# Nanobody design against a Desulfoluna phasin

The target was a phasin protein from Desulfoluna, possibly a single domain of it.

Target sequence: MNQAFTDMMKGFDVWKSWDMSKNMEMFNTSDAARMGVRFIDFQKSAFNTTFDTMLKMQEQSQKVTTAFMAGNKGIPDSGRAFLDEWQAQLTSNQNEFRKYITDHYDRLIDMLEPKDKK

Starting nanobody, numbered sequentially along the chain: QVQLVESGGGLVQPRGSLRLSCAASGFTLSFFRMSWYRQAPGKEREMVSTISRYGYIINYSDSVKGRFTISRDNAKNTVYLHMNSLKPEDTAVYYCNADRVGINPWGQGTQVTVSS

Predicted structure:
Amino acid sequence: MNQAFTDMMKGFDVWKSWDMSKNMEMFNTSDAARMGVRFIDFQKSAFNTTFDTMLKMQEQSQKVTTAFMAGNKGIPDSGRAFLDEWQAQLTSNQNEFRKYITDHYDRLIDMLEPKDKK
Amino acid sequence: QVQLVESGGGLVQPRGSLRLSCAASGFTLSFFRMSWYRQAPGKEREMVSTISRYGYIINYSDSVKGRFTISRDNAKNTVYLHMNSLKPEDTAVYYCNADRVGINPWGQGTQVTVSS
């Protein structure tokens, strides 16, 4: 528990220029919850950035594949139609998976968000 | 510039309905818990309803439960308060508030008057 928390805090310092010694006074229940939400927000952002990069690389590969098939007269129209449908279904499935993951991050953020002080 | 603008207030008969809107400009609402408050003349500002960043957690004051519904549309950067079965005691200036550590903007308010 303490080592895992320490490792998480080191990662936070790298991204936010966080100084652990300077922020020791922030270790109360409210501060810990705010920090947790910040880490989850970062994880969601990293996931989305990675996913966007993957989709861009996939799109580029699909363009190359389509150009190759267009230049190869031995490939029938039915083969090109199958590839187009397969690529569309793959993209649809990938977007559903992305939504599933980001919905979980959003629910966790809502559950961990600090409540109003009185 | 960071701004919240309420709209949709007005004069309404008892048991009537209104929909208030709160549009944000200069910042993104999806980072904030949103709240509606109201202040009647001579009274302290009181919480009406709150909604979490993504809308999974919603709270209402006892005085408005069952009559008011809060919702948000993060894509439109807007929060709503649907008010039904309005009573004269709901007469107040209604304020929208965004809450996040380090920043807590308020709107200018919109007047709701429920006349007999």

All structures and binding outcomes here were predicted by computer, and none was measured.

## 1. R33K and Y54W

The first variant changed two binder loops. In CDR1, R33 had formed a salt bridge with target D116, hydrogen-bonded to the backbone of P114 and rested against K115. In CDR2, Y54 had lain against target D106, I109 and D110, with its backbone hydrogen-bonded to D110.

The variant was expected to be a weaker binder than the starting design, which remained the incumbent. No reliable pose emerged. Lysine offers fewer hydrogen-bond donors than arginine and tryptophan needs more room than tyrosine, so either mutation could have been responsible.

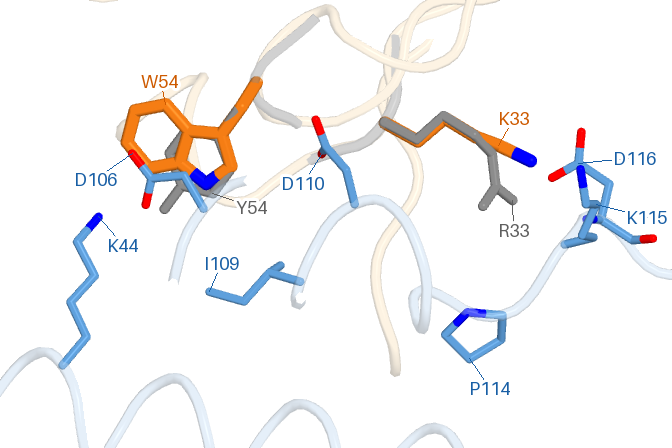
Y54W and R33K laid onto the incumbent's pose near target D110 and D116, with old side chains in gray, new ones in orange and target residues in blue. Throughout, dashed lines are the polar contacts of just the one model drawn; the description keeps to bonds found in a majority of the models.

## 2. Y54R and D99G

Arginine replaced the binder's Y54 ring over target D106, I109 and D110. Glycine replaced D99 in CDR3, which had sat close to the like charge of target D116.

Predicted binding was about unchanged, and the incumbent stayed. R54 kept the tyrosine's contacts and formed salt bridges with target D41 and D106, but came near the positive K44. G99 made no lasting contact. Binder F31 and S52 gained packing, while R53 lost its bridge to target D41 and R33 lost its hold on P114 and K115. The gains and losses may have cancelled.

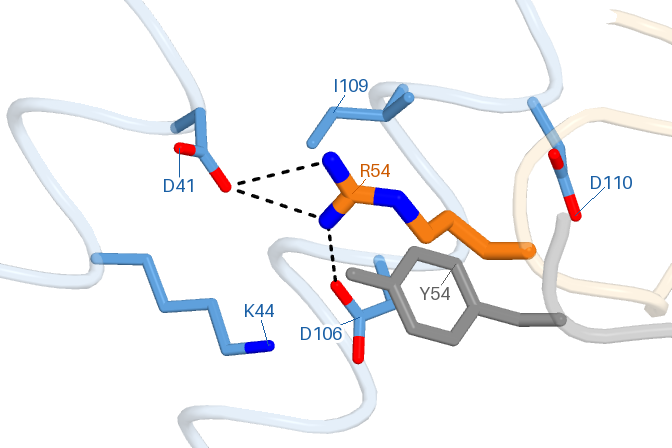
Y54R among target D41, K44, D106, I109 and D110.

## 3. R53M and Y54W

Binder R53 in CDR2 had formed salt bridges with target D41 and E113, leaned on I109 and E113, and bonded to D110 through its backbone. It became methionine, while Y54, against target D106, I109 and D110, became tryptophan.

A weaker binder was predicted, and the pair was dropped. The model could not place the variant with confidence. Methionine cannot pair with acids as arginine does, although the larger ring at 54 may also have mattered.

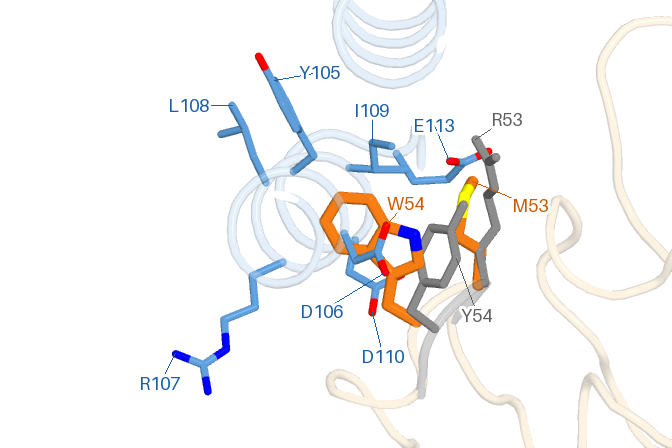
Y54W and R53M laid onto the incumbent's pose near target D106, I109, D110 and E113.

## 4. Y54D and V101F

This variant put aspartate in place of the binder's Y54, beside target D106, I109 and D110. It also enlarged V101, a CDR3 residue that had touched target R34.

It was expected to bind more weakly and was not kept. Its pose was uncertain. An acid at 54 would probably be repelled by the target's aspartates, but the effect of F101 could not be separated out.

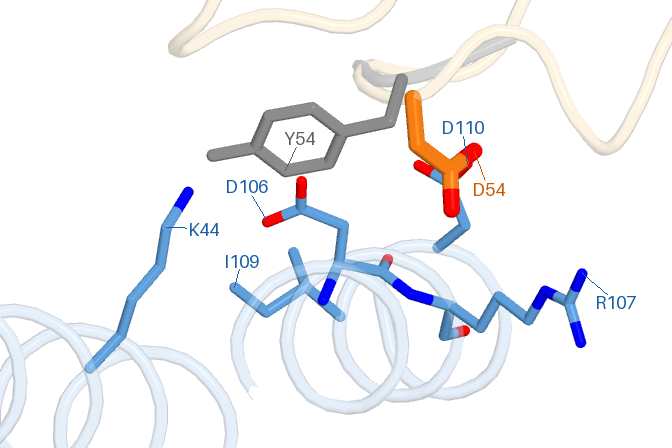
Y54D laid onto the incumbent's pose near target K44, D106, I109 and D110.

## 5. Y54R

Arginine again replaced the binder tyrosine lying on target D106, I109 and D110, this time with D99 left in place.

The expectation was for a weaker binder, so the incumbent stood. No dependable pose was found. Even on this acidic surface, a flexible cation apparently made a poor substitute for the ring. Variant 2 differed only by D99G, which suggested that removing the aspartate had offset the cost of R54.

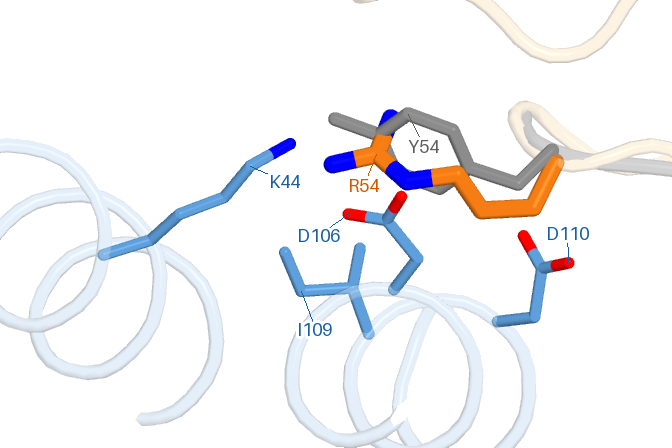
Y54R laid onto the incumbent's pose near target K44, D106, I109 and D110.

## 6. G55N

Binder G55, in the CDR2 turn, had hydrogen-bonded to target D110 through its backbone. The mutation gave it an asparagine side chain.

This single change was expected to weaken binding and was discarded. The variant had no convincing placement. Binder residues 53 to 56 had all presented their backbone to target D110, and glycine's flexibility or small size may have been needed for that shape.

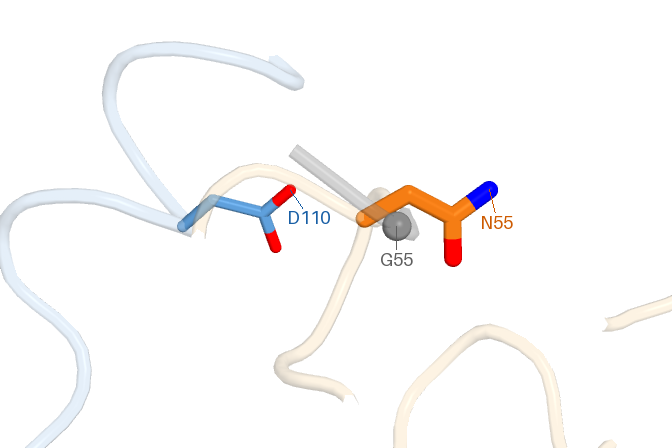
G55N laid onto the incumbent's pose beside target D110.

## 7. R53H and Y56V

Histidine replaced the binder arginine that had bridged target D41 and E113. Valine replaced Y56 in CDR2, which had covered target D106, R107 and D110 and bonded to D110 through its backbone.

The incumbent was retained, as this variant was expected to be the weaker binder. Its position on the target was unresolved. Histidine is shorter than arginine and mostly neutral, and valine covers less surface than tyrosine, so both may have cost contacts.

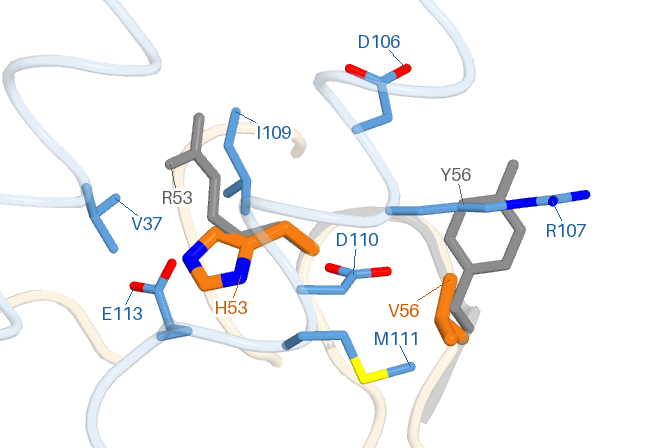
R53H and Y56V laid onto the incumbent's pose near target D106, R107, D110 and E113.

## 8. I57G

Binder I57, at the end of CDR2, had rested on target D110 and M111. Glycine removed its side chain entirely.

Binding was predicted to be weaker, and I57 was kept. The complex could not be modelled with confidence. The likely costs were lost hydrophobic contact with target M111 and a floppier loop.

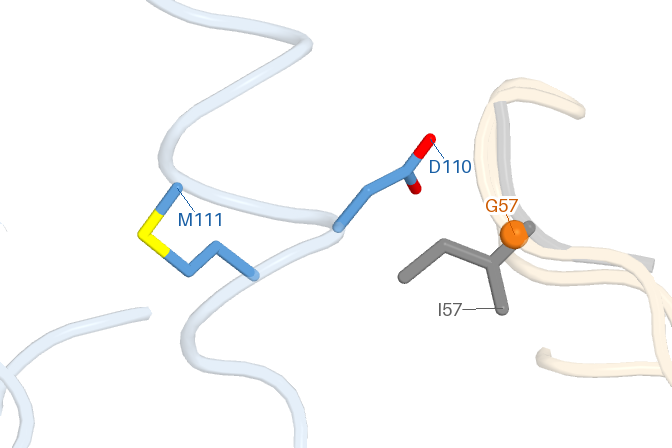
I57G beside target D110 and M111.

## 9. Y56Q

Glutamine took the place of the binder's Y56 ring, which had lain across target D106, R107 and D110.

The result was expected to be a weaker binder and was set aside. No trustworthy pose emerged. Glutamine can form hydrogen bonds, but the loss suggested that this site depended more on a broad aromatic face.

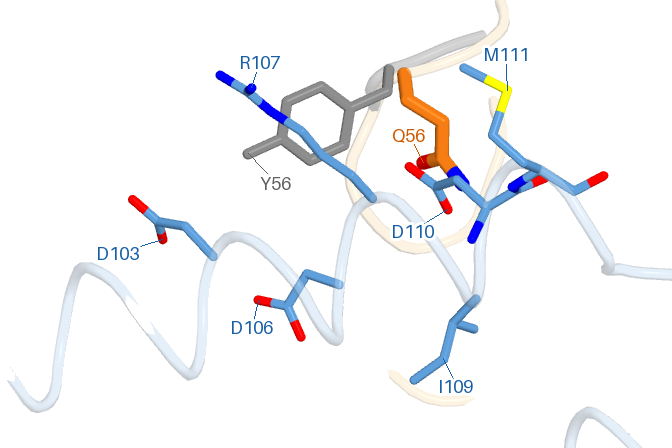
Y56Q laid onto the incumbent's pose near target D106, R107 and D110.

## 10. R33K and R53K

Two binder arginines became lysines. R33 had engaged target P114, K115 and D116, and R53 had reached D41, I109 and E113.

Although the charge was preserved, weaker binding was expected, and the incumbent stayed. The model settled on no clear pose. Arginine's longer reach and flat, multi-donor head probably mattered at one or both positions.

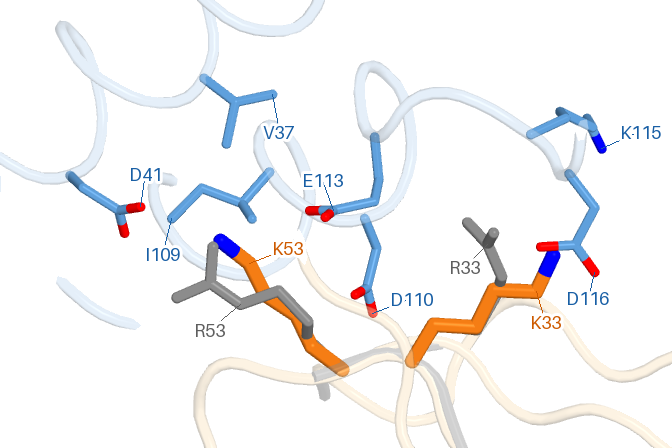
R53K and R33K laid onto the incumbent's pose near target D41, E113, K115 and D116.

## 11. L29F and F31Y

Both mutations lay in the binder's CDR1, where neither L29 nor F31 had made lasting contact with the target.

This variant was expected to be a stronger binder and became the incumbent. F29 still made no regular contact, Y31 only grazed target D41, and binder R33 stopped resting against K115. These contacts did not explain the gain. A change in loop shape was possible, but neither mutation was tested alone.

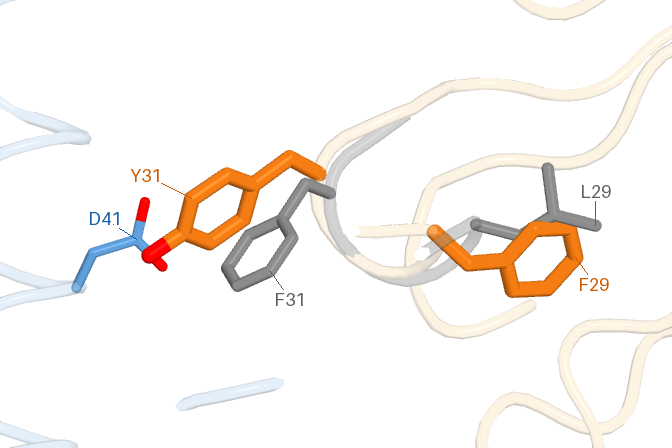
F31Y and L29F, with target D41.

## 12. S52Y and R53N

Binder S52 in CDR2 had sat against target D110 and hydrogen-bonded to it, and R53 had bridged D41 and E113 while touching I109. They became tyrosine and asparagine.

The pair was expected to make a weaker binder than the new incumbent and was not carried forward. The nanobody took a different pose, with Y52 against target D103, D106 and R107 and hydrogen-bonded to D110. N53 bonded to target D106. The ring may not have fitted the serine's space, and the new contacts apparently did not make up for the arginine's salt bridges.

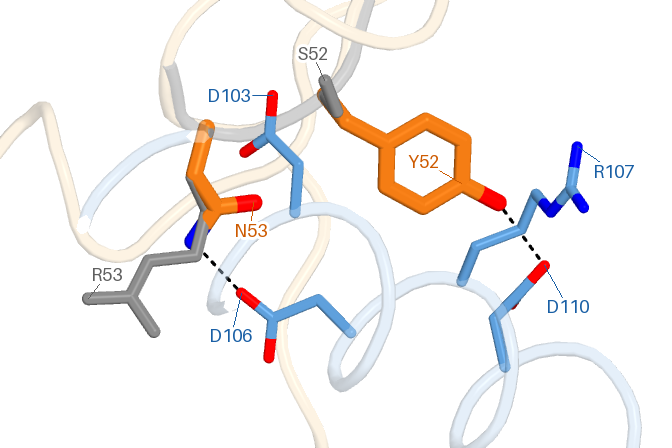
R53N and S52Y near target D103, D106, R107 and D110, with the old binder laid onto the new pose.

## 13. Y56D

Aspartate replaced the binder tyrosine spanning target D106, R107 and D110.

A much weaker binder was expected, and the mutation was rejected. There was no credible pose. As with glutamine, the ring was lost, and this time a negative charge was also placed near the target's aspartates. That repulsion probably outweighed any attraction to target R107.

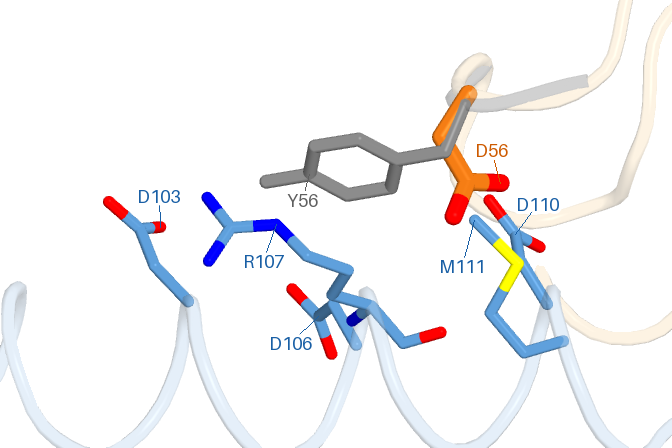
Y56D laid onto the incumbent's pose near target D103, D106, R107 and D110.

## 14. Y54F and D99Y

In the incumbent, binder Y54 had hydrogen-bonded to target K44 as well as contacting D106, I109 and D110. Phenylalanine removed its hydroxyl. Binder D99, by then without lasting target contact, became tyrosine.

Together they were expected to give a stronger binder, and both passed into the incumbent. F54 gave up the bond to target K44 but kept its packing and its backbone bond to D110. Y99 lay against target K117. The hydroxyl thus seemed dispensable, and a ring at 99 could suit the lysine's hydrocarbon stem, though the share of each mutation was unknown.

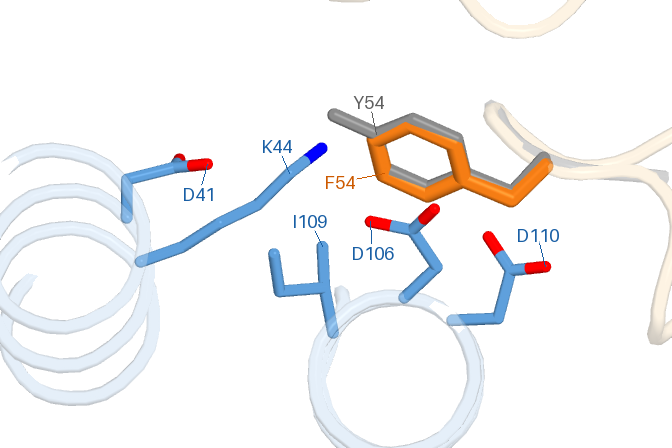
Y54F among target D41, K44, D106, I109 and D110.

## 15. F54Y and I103E

This variant restored the hydroxyl to binder F54, on target D106, I109 and D110. It also put glutamate at I103 in CDR3, which had made no persistent target contact.

It was expected to be a weaker binder, leaving the incumbent in place. Y54 regained the hydrogen bond to target K44, and E103 found no regular partner. The contacts did not account for the decline, which could have come from either mutation.

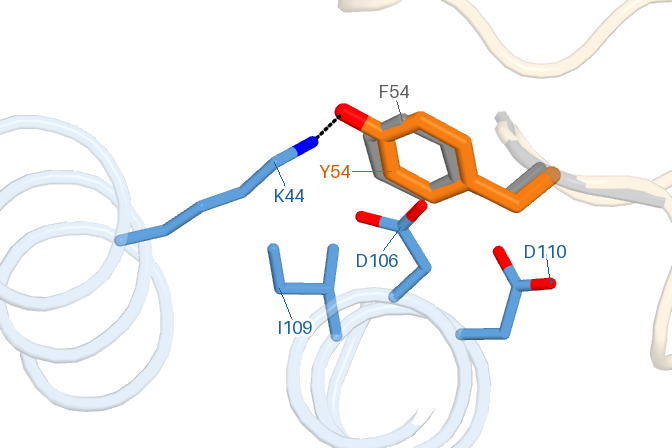
F54Y near target K44, D106, I109 and D110.

## 16. I57V

Binder I57, which touched target M111 in the incumbent, was shortened by one carbon.

The variant was expected to bind about as well as the incumbent, and isoleucine was retained. V57 rested on target D110 and M111. Unlike glycine, a smaller branched hydrophobic residue seemed sufficient here.

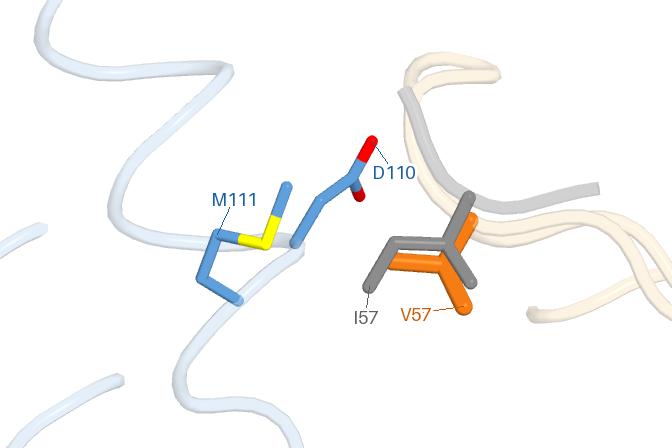
I57V beside target D110 and M111.

## 17. R53S and I57T

Serine replaced binder R53, the partner of target D41, I109 and E113. Threonine replaced I57, next to target M111.

Predicted binding fell sharply, and neither mutation was kept. The variant could not be placed reliably. Serine has neither the reach nor the charge for the salt bridges, and threonine is more polar than the tolerated valine. Both may have contributed.

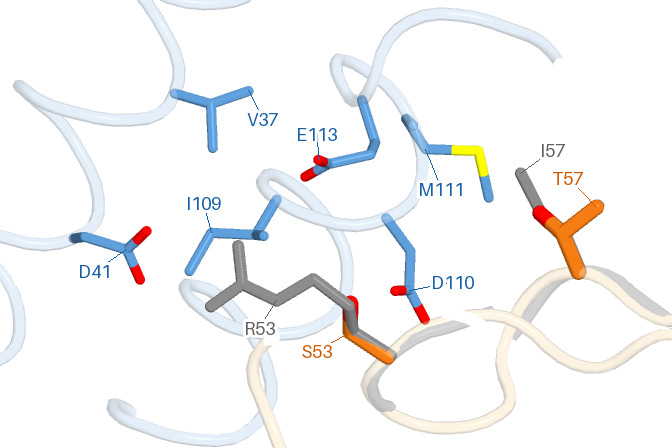
R53S and I57T laid onto the incumbent's pose near target D41, I109, M111 and E113.

## 18. F54K and Y56H

Both large CDR2 rings were exchanged. Binder F54 had covered target D106, I109 and D110, and Y56 had covered D106, R107 and D110.

This was expected to be a far weaker binder, so the incumbent remained. No stable pose was predicted. Lysine and the smaller, more polar histidine probably covered the helix less well, consistent with the single mutations Y54R and Y56Q.

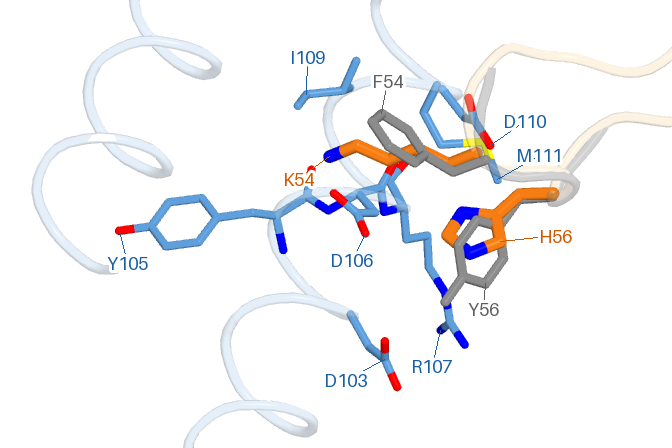
F54K and Y56H laid onto the incumbent's pose near target D106, R107, I109 and D110.

## 19. N104E

Binder N104 in CDR3 had made no sustained contact with the target. It became the longer, negatively charged glutamate.

The variant was expected to be a stronger binder and took over as the incumbent. E104 lay against target K117 and formed a salt bridge with it. Binder R33 and Y99 also gained hydrogen bonds to the backbone of target K115 and K118, respectively. The acid probably helped hold the target's lysine-rich tail in place.

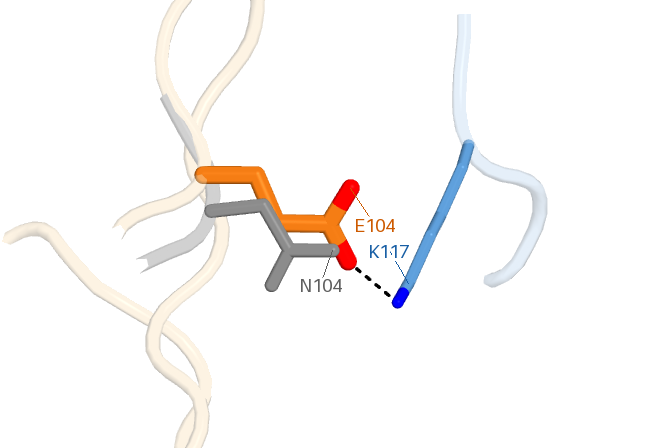
N104E beside target K117.

## The best design and what the target favors

Variant 19 was the best design, carrying L29F, F31Y, Y54F, D99Y and N104E. It was expected to be a much stronger binder than the starting nanobody, although its modelled interface was only moderately confident.

Final sequence: QVQLVESGGGLVQPRGSLRLSCAASGFTFSYFRMSWYRQAPGKEREMVSTISRFGYIINYSDSVKGRFTISRDNAKNTVYLHMNSLKPEDTAVYYCNAYRVGIEPWGQGTQVTVSS

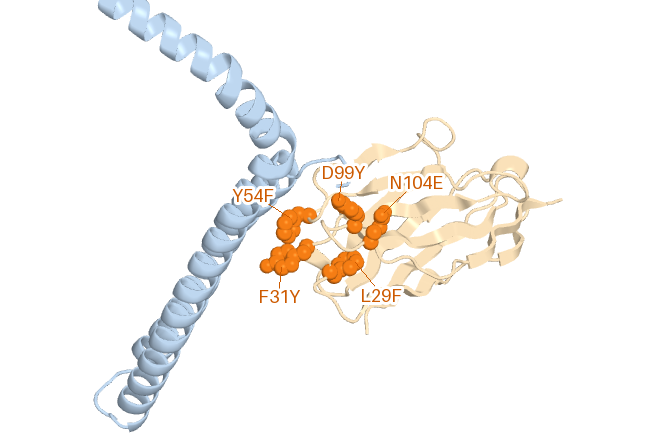
The final complex, with the target in pale blue, the binder in pale orange and side chains that differ from the start as orange spheres.

The predictions favored a CDR2 loop wrapped around target D110, with S52 and the backbone of binder residues 53 to 56 supplying hydrogen bonds. They favored glycine at 55, phenylalanine or tyrosine at 54, tyrosine at 56, and isoleucine or valine at 57 against target M111. Arginine at 53 paired with target D41 and E113. Every variant that replaced it was predicted to bind more weakly, though each carried a second mutation.

The target's tail favored different chemistry. Binder R33 bonded to the backbone of target P114 and K115, while Y99, E104 and framework Y37 met target K117, and V101 touched target R34 and K118. Glutamate at 104 gave the only gain traced to a single mutation. The predictions argued against acids facing target D106 and D110, against losing the CDR2 rings or the hydrophobic side chain at 57, and against crowding the turn. They favored placing negative charge where it could reach target K117.